Client: The target is a DinB-like domain-containing protein from an unclassified Paenibacillus, possibly just one domain of it. Its site mixes histidines, charged groups and greasy patches. How does a minibinder cover the nonpolar parts without leaving polar groups stranded?

The target sequence: MMQSLTEETGDRKYSPGKWSIKEVLGHVADTERIMAYRMLCIARGDRTPLPGYDENEYMAGASFAASGLSDILKDYSAVRCSTLTLLRGIMEEAWLRTGTANNGLISARALAAIIAGHERHHIHIIQERYLSIV

The starting binder: SLIDQLLSDAYNVLKFIYEQDSPDYDEDDKEDIEEFKELKKKYEEYRKTGDPKIRKRIIELAKILFDAL

Predicted structure:
Amino acid sequence: MMQSLTEETGDRKYSPGKWSIKEVLGHVADTERIMAYRMLCIARGDRTPLPGYDENEYMAGASFAASGLSDILKDYSAVRCSTLTLLRGIMEEAWLRTGTANNGLISARALAAIIAGHERHHIHIIQERYLSIV
Amino acid sequence: SLIDQLLSDAYNVLKFIYEQDSPDYDEDDKEDIEEFKELKKKYEEYRKTGDPKIRKRIIELAKILFDAL
């Protein structure tokens, strides 16, 4: 699916005021970095409370609309590679460790599941709302 | 318990997607958001009561919401 996207399609919005496909992909990559950082900390036994964040402030601070789609996809892939190597190094016991993120108790395992579910959710939205041609 | 750990993990995933990751949502998401609000209410009830009927309802709602992803 992502390999068939073009620079023109990357700027597509399905409704005024919505993010473009490039902005959605950038948001997914940003989110994966943050969740992987939380996962790392918690899997390592660091119980320091981790802050929340505002994805709209992150979008406003980013320049995804001014970035090329190919550069966004390169970053997306690099983030995923980093996540996968971290996952491979986490031992069974460490997956069950918990910490506090955004004032909520969460396990390292839940953070890995968030990364997967969040991507699946946004890819589904891109397919159904941005790319769907009836 | 193991089942409580799994429920907590599932809840945290759905809470992130439907409550915290909100700016991408619109009218097309309204039904899923309302279903998550019911799941959240039941999960909070379950934490207080341990009632197996509430746990069963949480599992049903979680399956619906995960299938929608």

Consultant: The substitutions give us clues, though every structure and binding effect here is computed, not measured. The binder meets the site mainly with its first helix and the following loop. Throughout, substituted residues are the binder's, and the residues they touch are the target's.

Client: The first trial is Q5L/I17R/P23Y/D24F. In the helix, Gln5 grazes Leu96 and Ile17 rests on Gly117, His118 and His121. In the loop, Pro23 lies on Trp19 and Asp24 makes little contact. How does the variant bind?

Consultant: It is predicted to bind more tightly and becomes the best design so far. Leu5 meets Leu96, Arg17 hydrogen-bonds to His121, and Tyr23 bonds to the Gly17 and Trp19 backbone. Phe24 settles among Tyr14, Trp19, Val24, His122, Ile125 and Tyr130. That largely aromatic pocket plausibly prefers a ring to a carboxylate, but the four substitutions share the credit.

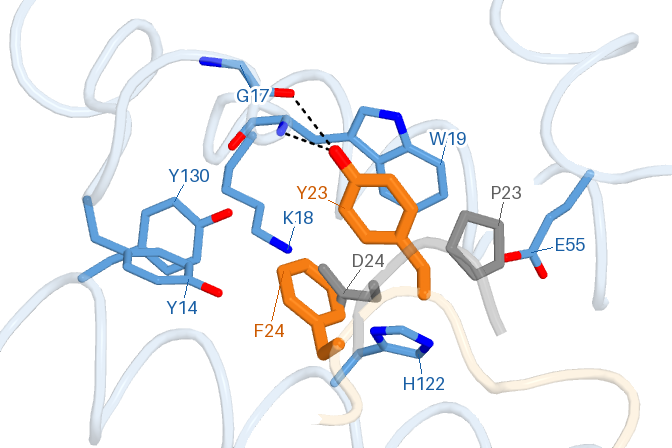
D24F and P23Y near the target's Tyr14, Trp19 and Tyr130, with old side chains gray, new ones orange and target residues blue. Each close-up shows one of several predicted models, with close polar atoms joined by dashes; the text follows the consensus of the predictions, so the two can differ.

Client: What does L5K/R17I/Q20D/D21N do to recognition? Leu5 touches Leu96, while Arg17 bonds to His121, Gln20 to the Tyr53 backbone, and Asp21 to His118 and His122.

Consultant: Predicted recognition suffers greatly. Those hydrogen bonds vanish and Lys5 leaves Leu96. Neutral Asn21 may suit the histidines less than a carboxylate does, even though it removes a like charge near Glu55.

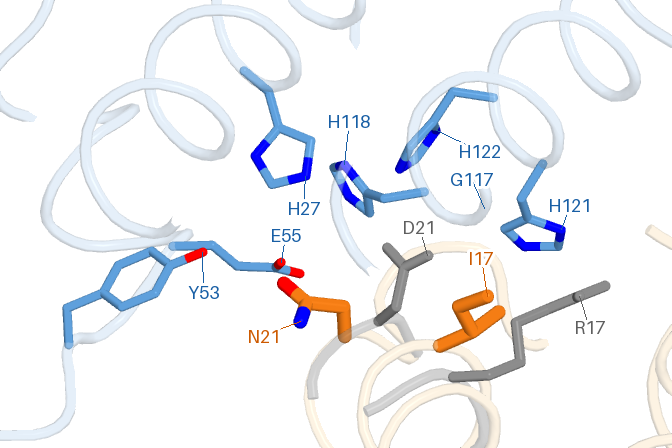
D21N and R17I near the target's His118, His121 and His122.

Client: Is L5I/S8D/F24I/L69Q tighter or looser? Leu5 and Phe24 sit as before, Ser8 brushes Leu105, and Leu69 brushes Arg120.

Consultant: Looser, by prediction. Ile24 reaches only His122 and Ile125 within the pocket, probably covering too little. The helix also loses its bonds to Ser107 and Leu105.

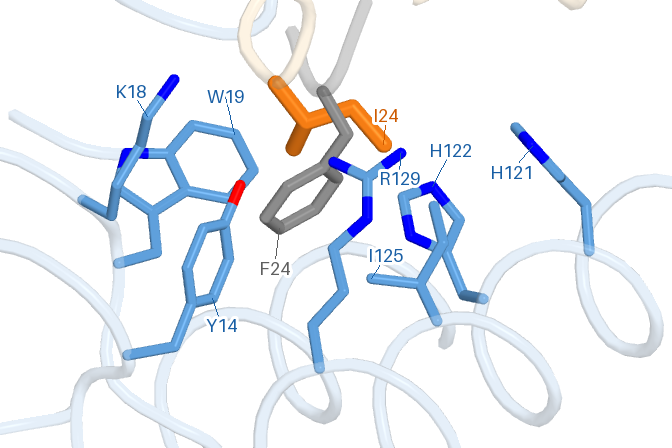
F24I near the target's Trp19, His122 and Ile125.

Client: How does L6F/S8L compare? Leu6 only skims Arg109, and Ser8 skims Leu105.

Consultant: It is expected to bind more tightly, and both substitutions carry forward. Leu8 packs against Leu105 while Phe6 finds no lasting partner. The leucine pairing is the likelier cause, though it is not isolated.

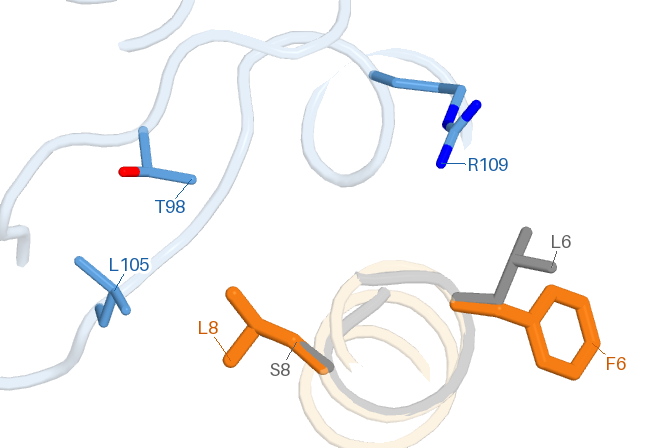
S8L and L6F near the target's Thr98, Leu105 and Arg109.

Client: And recognition with D9V/F16P/D21E/Y23W? Asp9 bonds to Ser107 and forms a salt bridge with Arg109. Phe16 lies on Met35, Ile114 and His118, Asp21 holds the histidines, and Tyr23 holds Gly17 and Trp19.

Consultant: It falls sharply in the prediction, and no reliable bound arrangement emerges. Valine cannot form a salt bridge and proline tends to break helices, so either could contribute.

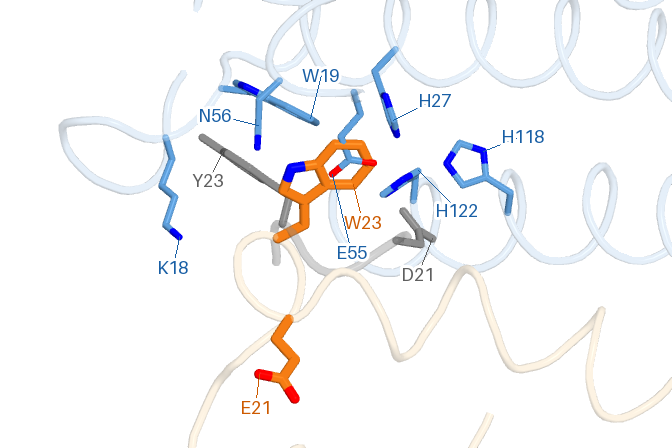
Y23W and D21E laid onto the earlier pose, near the target's Trp19, His118 and His122.

Client: Does D9Q/N12S/V13L/Q20H tighten or loosen binding? Asp9 pairs with Arg109, Asn12 bonds to the Leu105 backbone, and Val13 and Gln20 make only glancing contacts.

Consultant: Modelled binding is far looser. Gln9 hydrogen-bonds to Arg109 but lacks the charge and the Ser107 bond, and Ser12 misses the Leu105 backbone. Leu13's packing on Ala113 and Ile114 apparently cannot compensate.

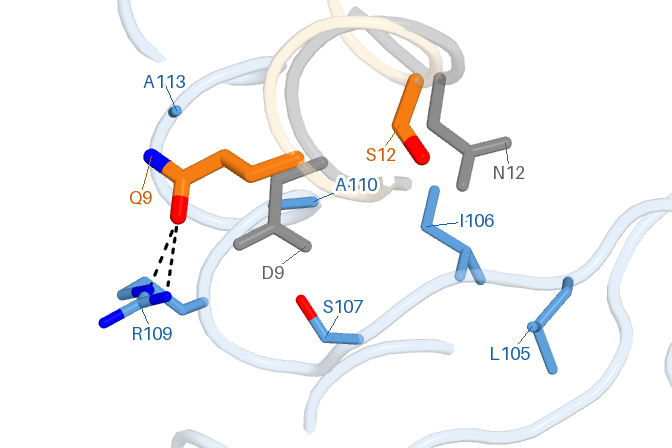
D9Q and N12S near the target's Leu105, Ser107 and Arg109.

Client: How does D9G/F16D bind? It replaces the partner of Arg109 and the ring on Met35 and Ile114.

Consultant: Far more weakly, the prediction says, with no trustworthy placement. Glycine offers no side chain, and aspartate would put a charge against a greasy patch. Both seem costly.

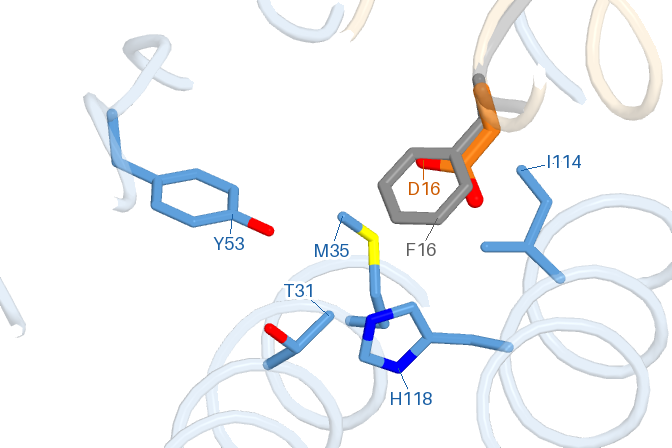
F16D laid onto the earlier pose, near the target's Met35, Ile114 and His118.

Client: What about recognition with D21E/Y23A/F24H/D26N? These loop residues contact, respectively, the histidines, the stretch from Gly17 to Trp19, the aromatic pocket and Arg129.

Consultant: Predicted recognition is essentially unchanged, so the best design so far stands. Ala23 and Asn26 lose contact, and His24 keeps only Trp19 from the pocket. However, Glu21 holds both histidines and adds His27, while the binder's Tyr25 moves onto Tyr14, Trp19 and His122. A neighbouring ring may be standing in for Phe24.

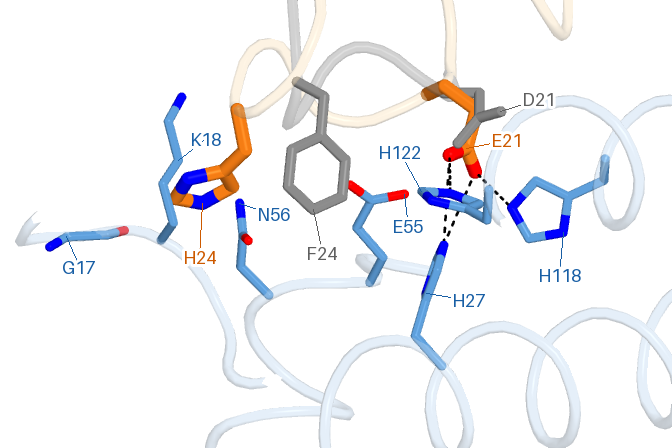
F24H and D21E near the target's Lys18, His27, His118 and His122.

Client: Is L8E/R17I/Q20H/E27D tighter or looser? Leu8 rests on Leu105, Arg17 on His121, Gln20 grazes Tyr53, and Glu27 has no partner.

Consultant: Much looser, as modelled. His20 bonds to Tyr53 and Glu8 pairs with Arg109, but the binder's Asp9 and Asn12 lose their bonds to Ser107 and Leu105. The new salt bridge may pull the helix out of position.

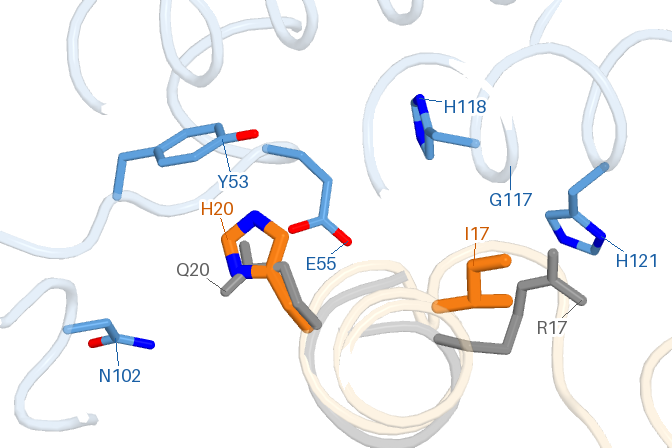
R17I and Q20H near the target's Tyr53 and His121.

Client: How does L5M/V13G/F16L/Y23R compare? Leu5 touches Leu96, Val13 skims Ile114, Phe16 covers Met35, and Tyr23 lies along Lys18 and Trp19.

Consultant: It is predicted to bind far more weakly, with no dependable pose. Glycine may destabilise the helix and leucine may underfill Phe16's place, but there are no contacts to settle it.

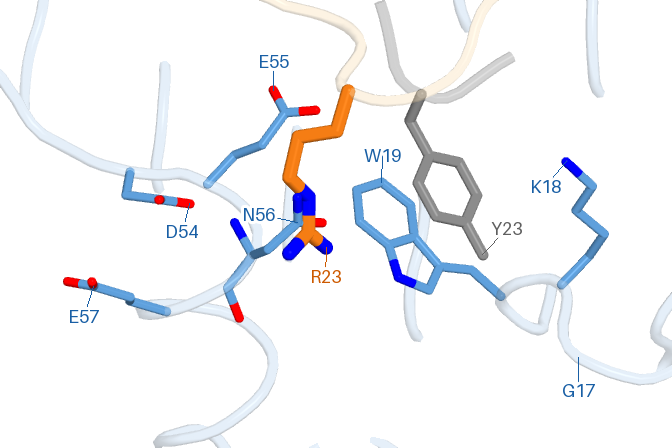
Y23R laid onto the earlier pose, near the target's Lys18, Trp19 and Glu55.

Client: How does N12V/R17H/Q20I/Y23F affect recognition? Asn12 and Tyr23 bond to target backbone, Arg17 rests on His121, and Gln20 grazes Tyr53.

Consultant: Computed recognition suffers badly. Val12 and Phe23 still pack but lack the polar groups for those bonds, and His17 scarcely reaches His121. Packing alone seems a poor replacement here.

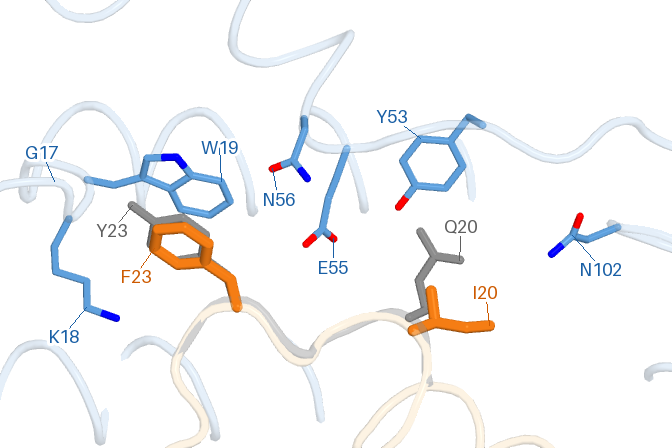
Y23F and Q20I near the target's Lys18, Trp19 and Glu55.

Client: Does D9Q/R17I/D21T/Y23F bind more tightly or loosely? The old residues engage Arg109, His121, the His118 and His122 pair, and Trp19, respectively.

Consultant: Far more loosely in the prediction, which finds no convincing pose. Losing both carboxylates and the tyrosine hydroxyl probably removes too many polar attachments at once.

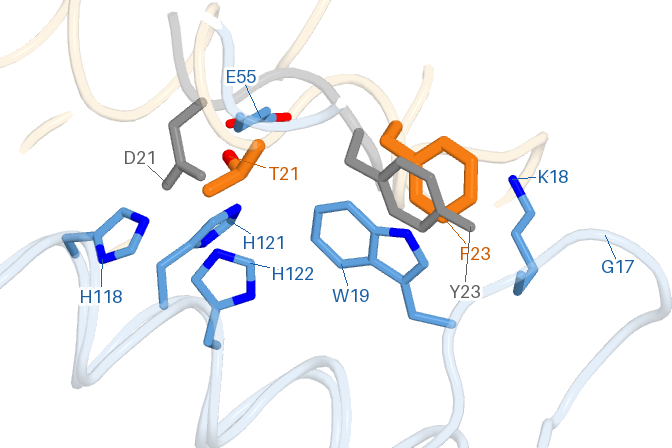
Y23F and D21T near the target's Trp19, His118 and His122.

Client: How does F6L/R17I/Q20H/F24D bind? Phe6 is free, Arg17 rests on His121, Gln20 grazes Tyr53, and Phe24 fills the pocket.

Consultant: More weakly, by prediction. Ile17 packs on Gly117 and His121, and His20 bonds to the Tyr53 backbone, but Asp24 merely brushes Lys18. The vacated pocket is a likely cost.

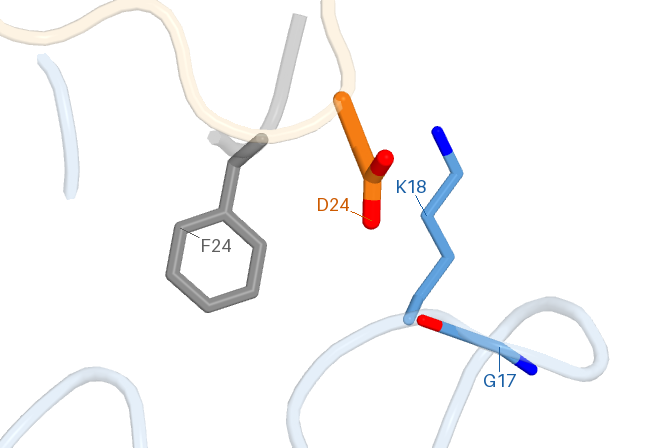
F24D near the target's Gly17 and Lys18, with the old binder laid onto the new pose.

Client: And recognition with L8E/R17I/Y18F/L39F? Leu8 touches Leu105 and Arg17 touches His121, while Tyr18 and Leu39 have no regular target contact.

Consultant: Predicted recognition drops steeply. Neither new phenylalanine engages the target. Glu8 again pairs with Arg109, and the helix again loses its Ser107 and Leu105 bonds. That casts suspicion on Glu8, although Ile17 accompanies it both times.

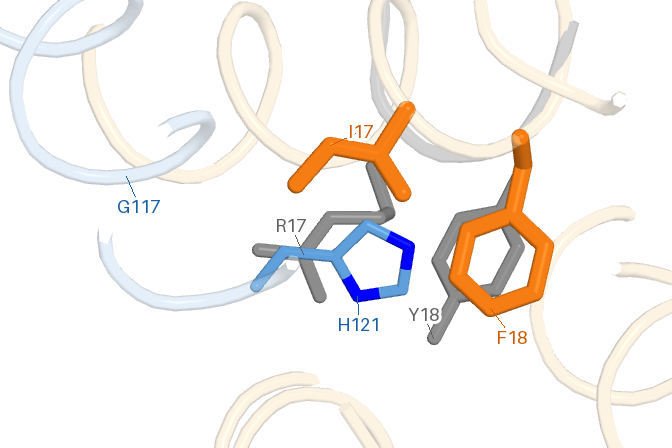
R17I and Y18F with the target's Gly117 and His121.

Client: Is R17Q/F24A tighter or looser? Arg17 lies on His121, and Phe24 occupies the pocket.

Consultant: Much looser, as computed. Gln17 still packs on His121 and bonds to it, whereas Ala24 keeps a backbone bond to Arg129 but leaves the pocket for His121. The missing ring is the more plausible cause.

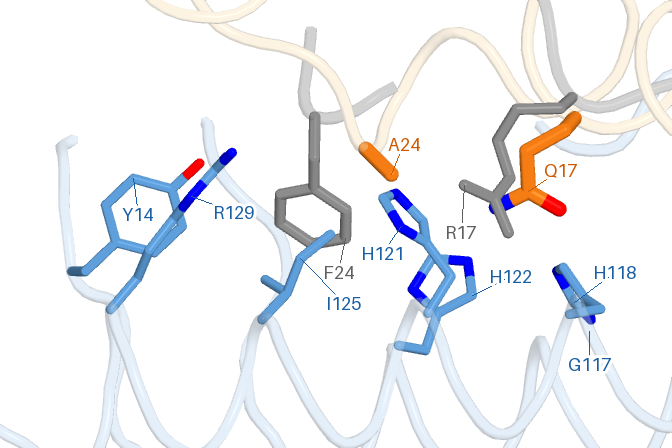
F24A and R17Q near the target's Tyr14, His121 and Ile125.

Client: How does L2N/S22A/E35N/K56D compare? None of those residues touches the target consistently.

Consultant: It is predicted to bind more tightly and becomes the best design so far. The new residues stay off the target too. The binder's Tyr25 gains His121 and its Asp26 loses the Arg129 salt bridge, but the contacts do not explain the improvement.

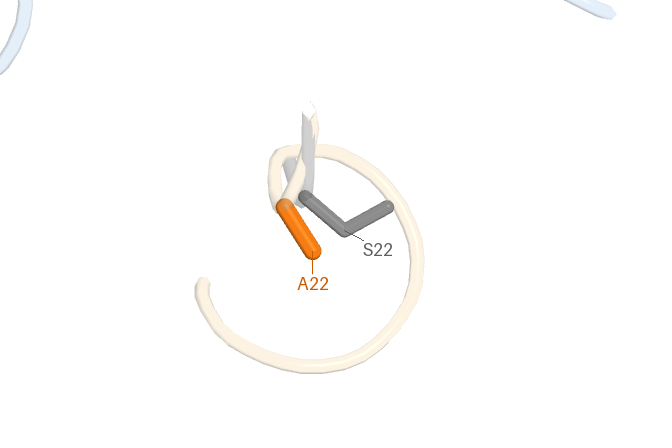
S22A, with no target residue close enough to be drawn.

Client: What does F16Y/Y23F do to recognition? Phe16 covers Thr31, Met35, Ile114 and His118, and Tyr23 bonds to the Gly17 and Trp19 backbone.

Consultant: It suffers in the prediction. Tyr16 gains a bond to His118 but loses Thr31, and Phe23 loses both backbone bonds. A hydroxyl may be less useful at 16 than at 23, though the effects are not separated.

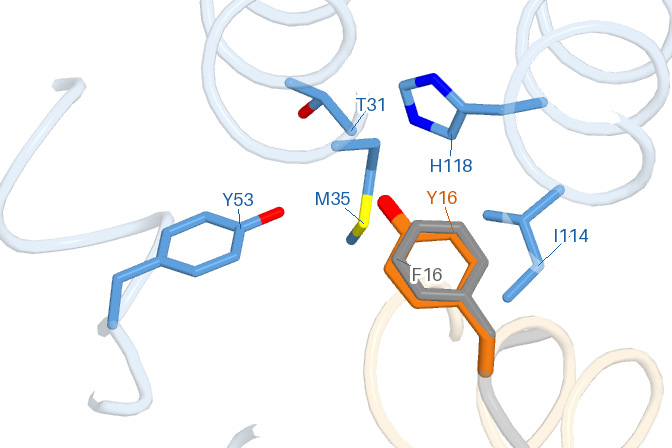
F16Y near the target's Thr31, Met35, Ile114 and His118.

Client: Is F16Y/R17K/F24L/D26L tighter or looser? Both phenylalanines sit as before, Arg17 touches His121 and bonds to the Gly117 backbone, and Asp26 grazes Arg129.

Consultant: Far looser, as modelled. Tyr16 again loses Thr31, Lys17 hardly reaches His121, and neither leucine holds a contact. The binder's Tyr25 shifts onto Tyr14 and Ile125, apparently too little to offset the losses.

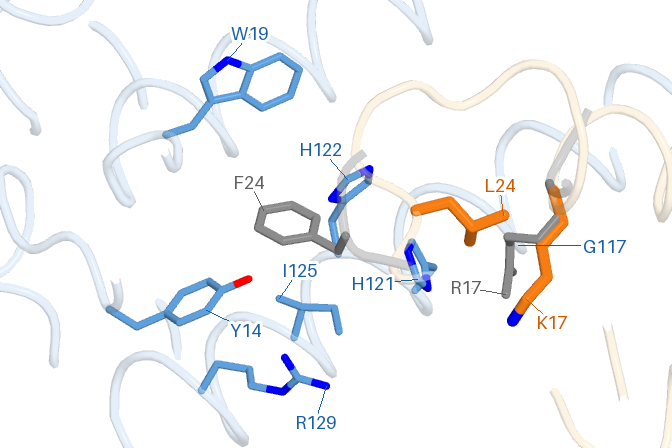
F24L and R17K near the target's Trp19, Gly117 and His121.

Client: How does L5Y/D9S/Y23F/F24M bind? The old residues engage Leu96, Ser107 and Arg109, the Gly17 and Trp19 backbone, and the pocket, respectively.

Consultant: It is expected to bind far more weakly. Tyr5 only skims Leu96, Ser9 loses contact, Phe23 lacks the backbone bonds, and Met24 reaches just His122 and Ile125. Helix and loop both seem to lose their grip.

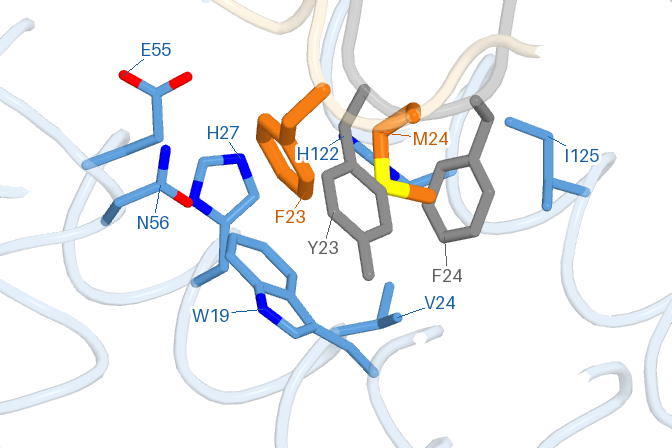
F24M and Y23F near the target's Trp19, His122 and Ile125.

Client: Which design is best overall?

Consultant: The one combining Q5L/I17R/P23Y/D24F, L6F/S8L and L2N/S22A/E35N/K56D. It is predicted to bind far better than the start, with a confidently modelled interface.

Its sequence: SNIDLFLLDAYNVLKFRYEQDAYFYDEDDKEDIENFKELKKKYEEYRKTGDPKIRDRIIELAKILFDAL

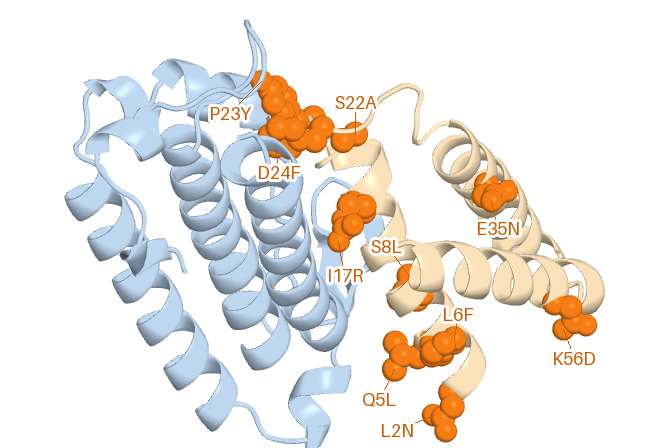
The final complex, with the target pale blue, the binder pale orange and side chains that differ from the start as orange spheres.

Client: So what does this target want from a binder?

Consultant: Along the binder's helix, the predictions favor leucines at 5 and 8 against Leu96 and Leu105, aspartate at 9 for Ser107 and Arg109, and asparagine at 12 for the Leu105 backbone. They favor phenylalanine at 16 over Met35 and Ile114, and arginine at 17 along His121.

In the loop, they favor a carboxylate at 21 among the histidines, tyrosine at 23 for the Gly17 and Trp19 backbone, and phenylalanine at 24 in the aromatic pocket. The loop has some latitude, since a variant with Ala23 and His24 holds level when the binder's Tyr25 moves in.

They disfavor removing the charge at 9 or 21, an acid at 8, replacing Phe16 or Arg17, phenylalanine at 23, and aliphatic or acidic side chains at 24. Every substitution comes with others, so these preferences are inferences from recurring patterns.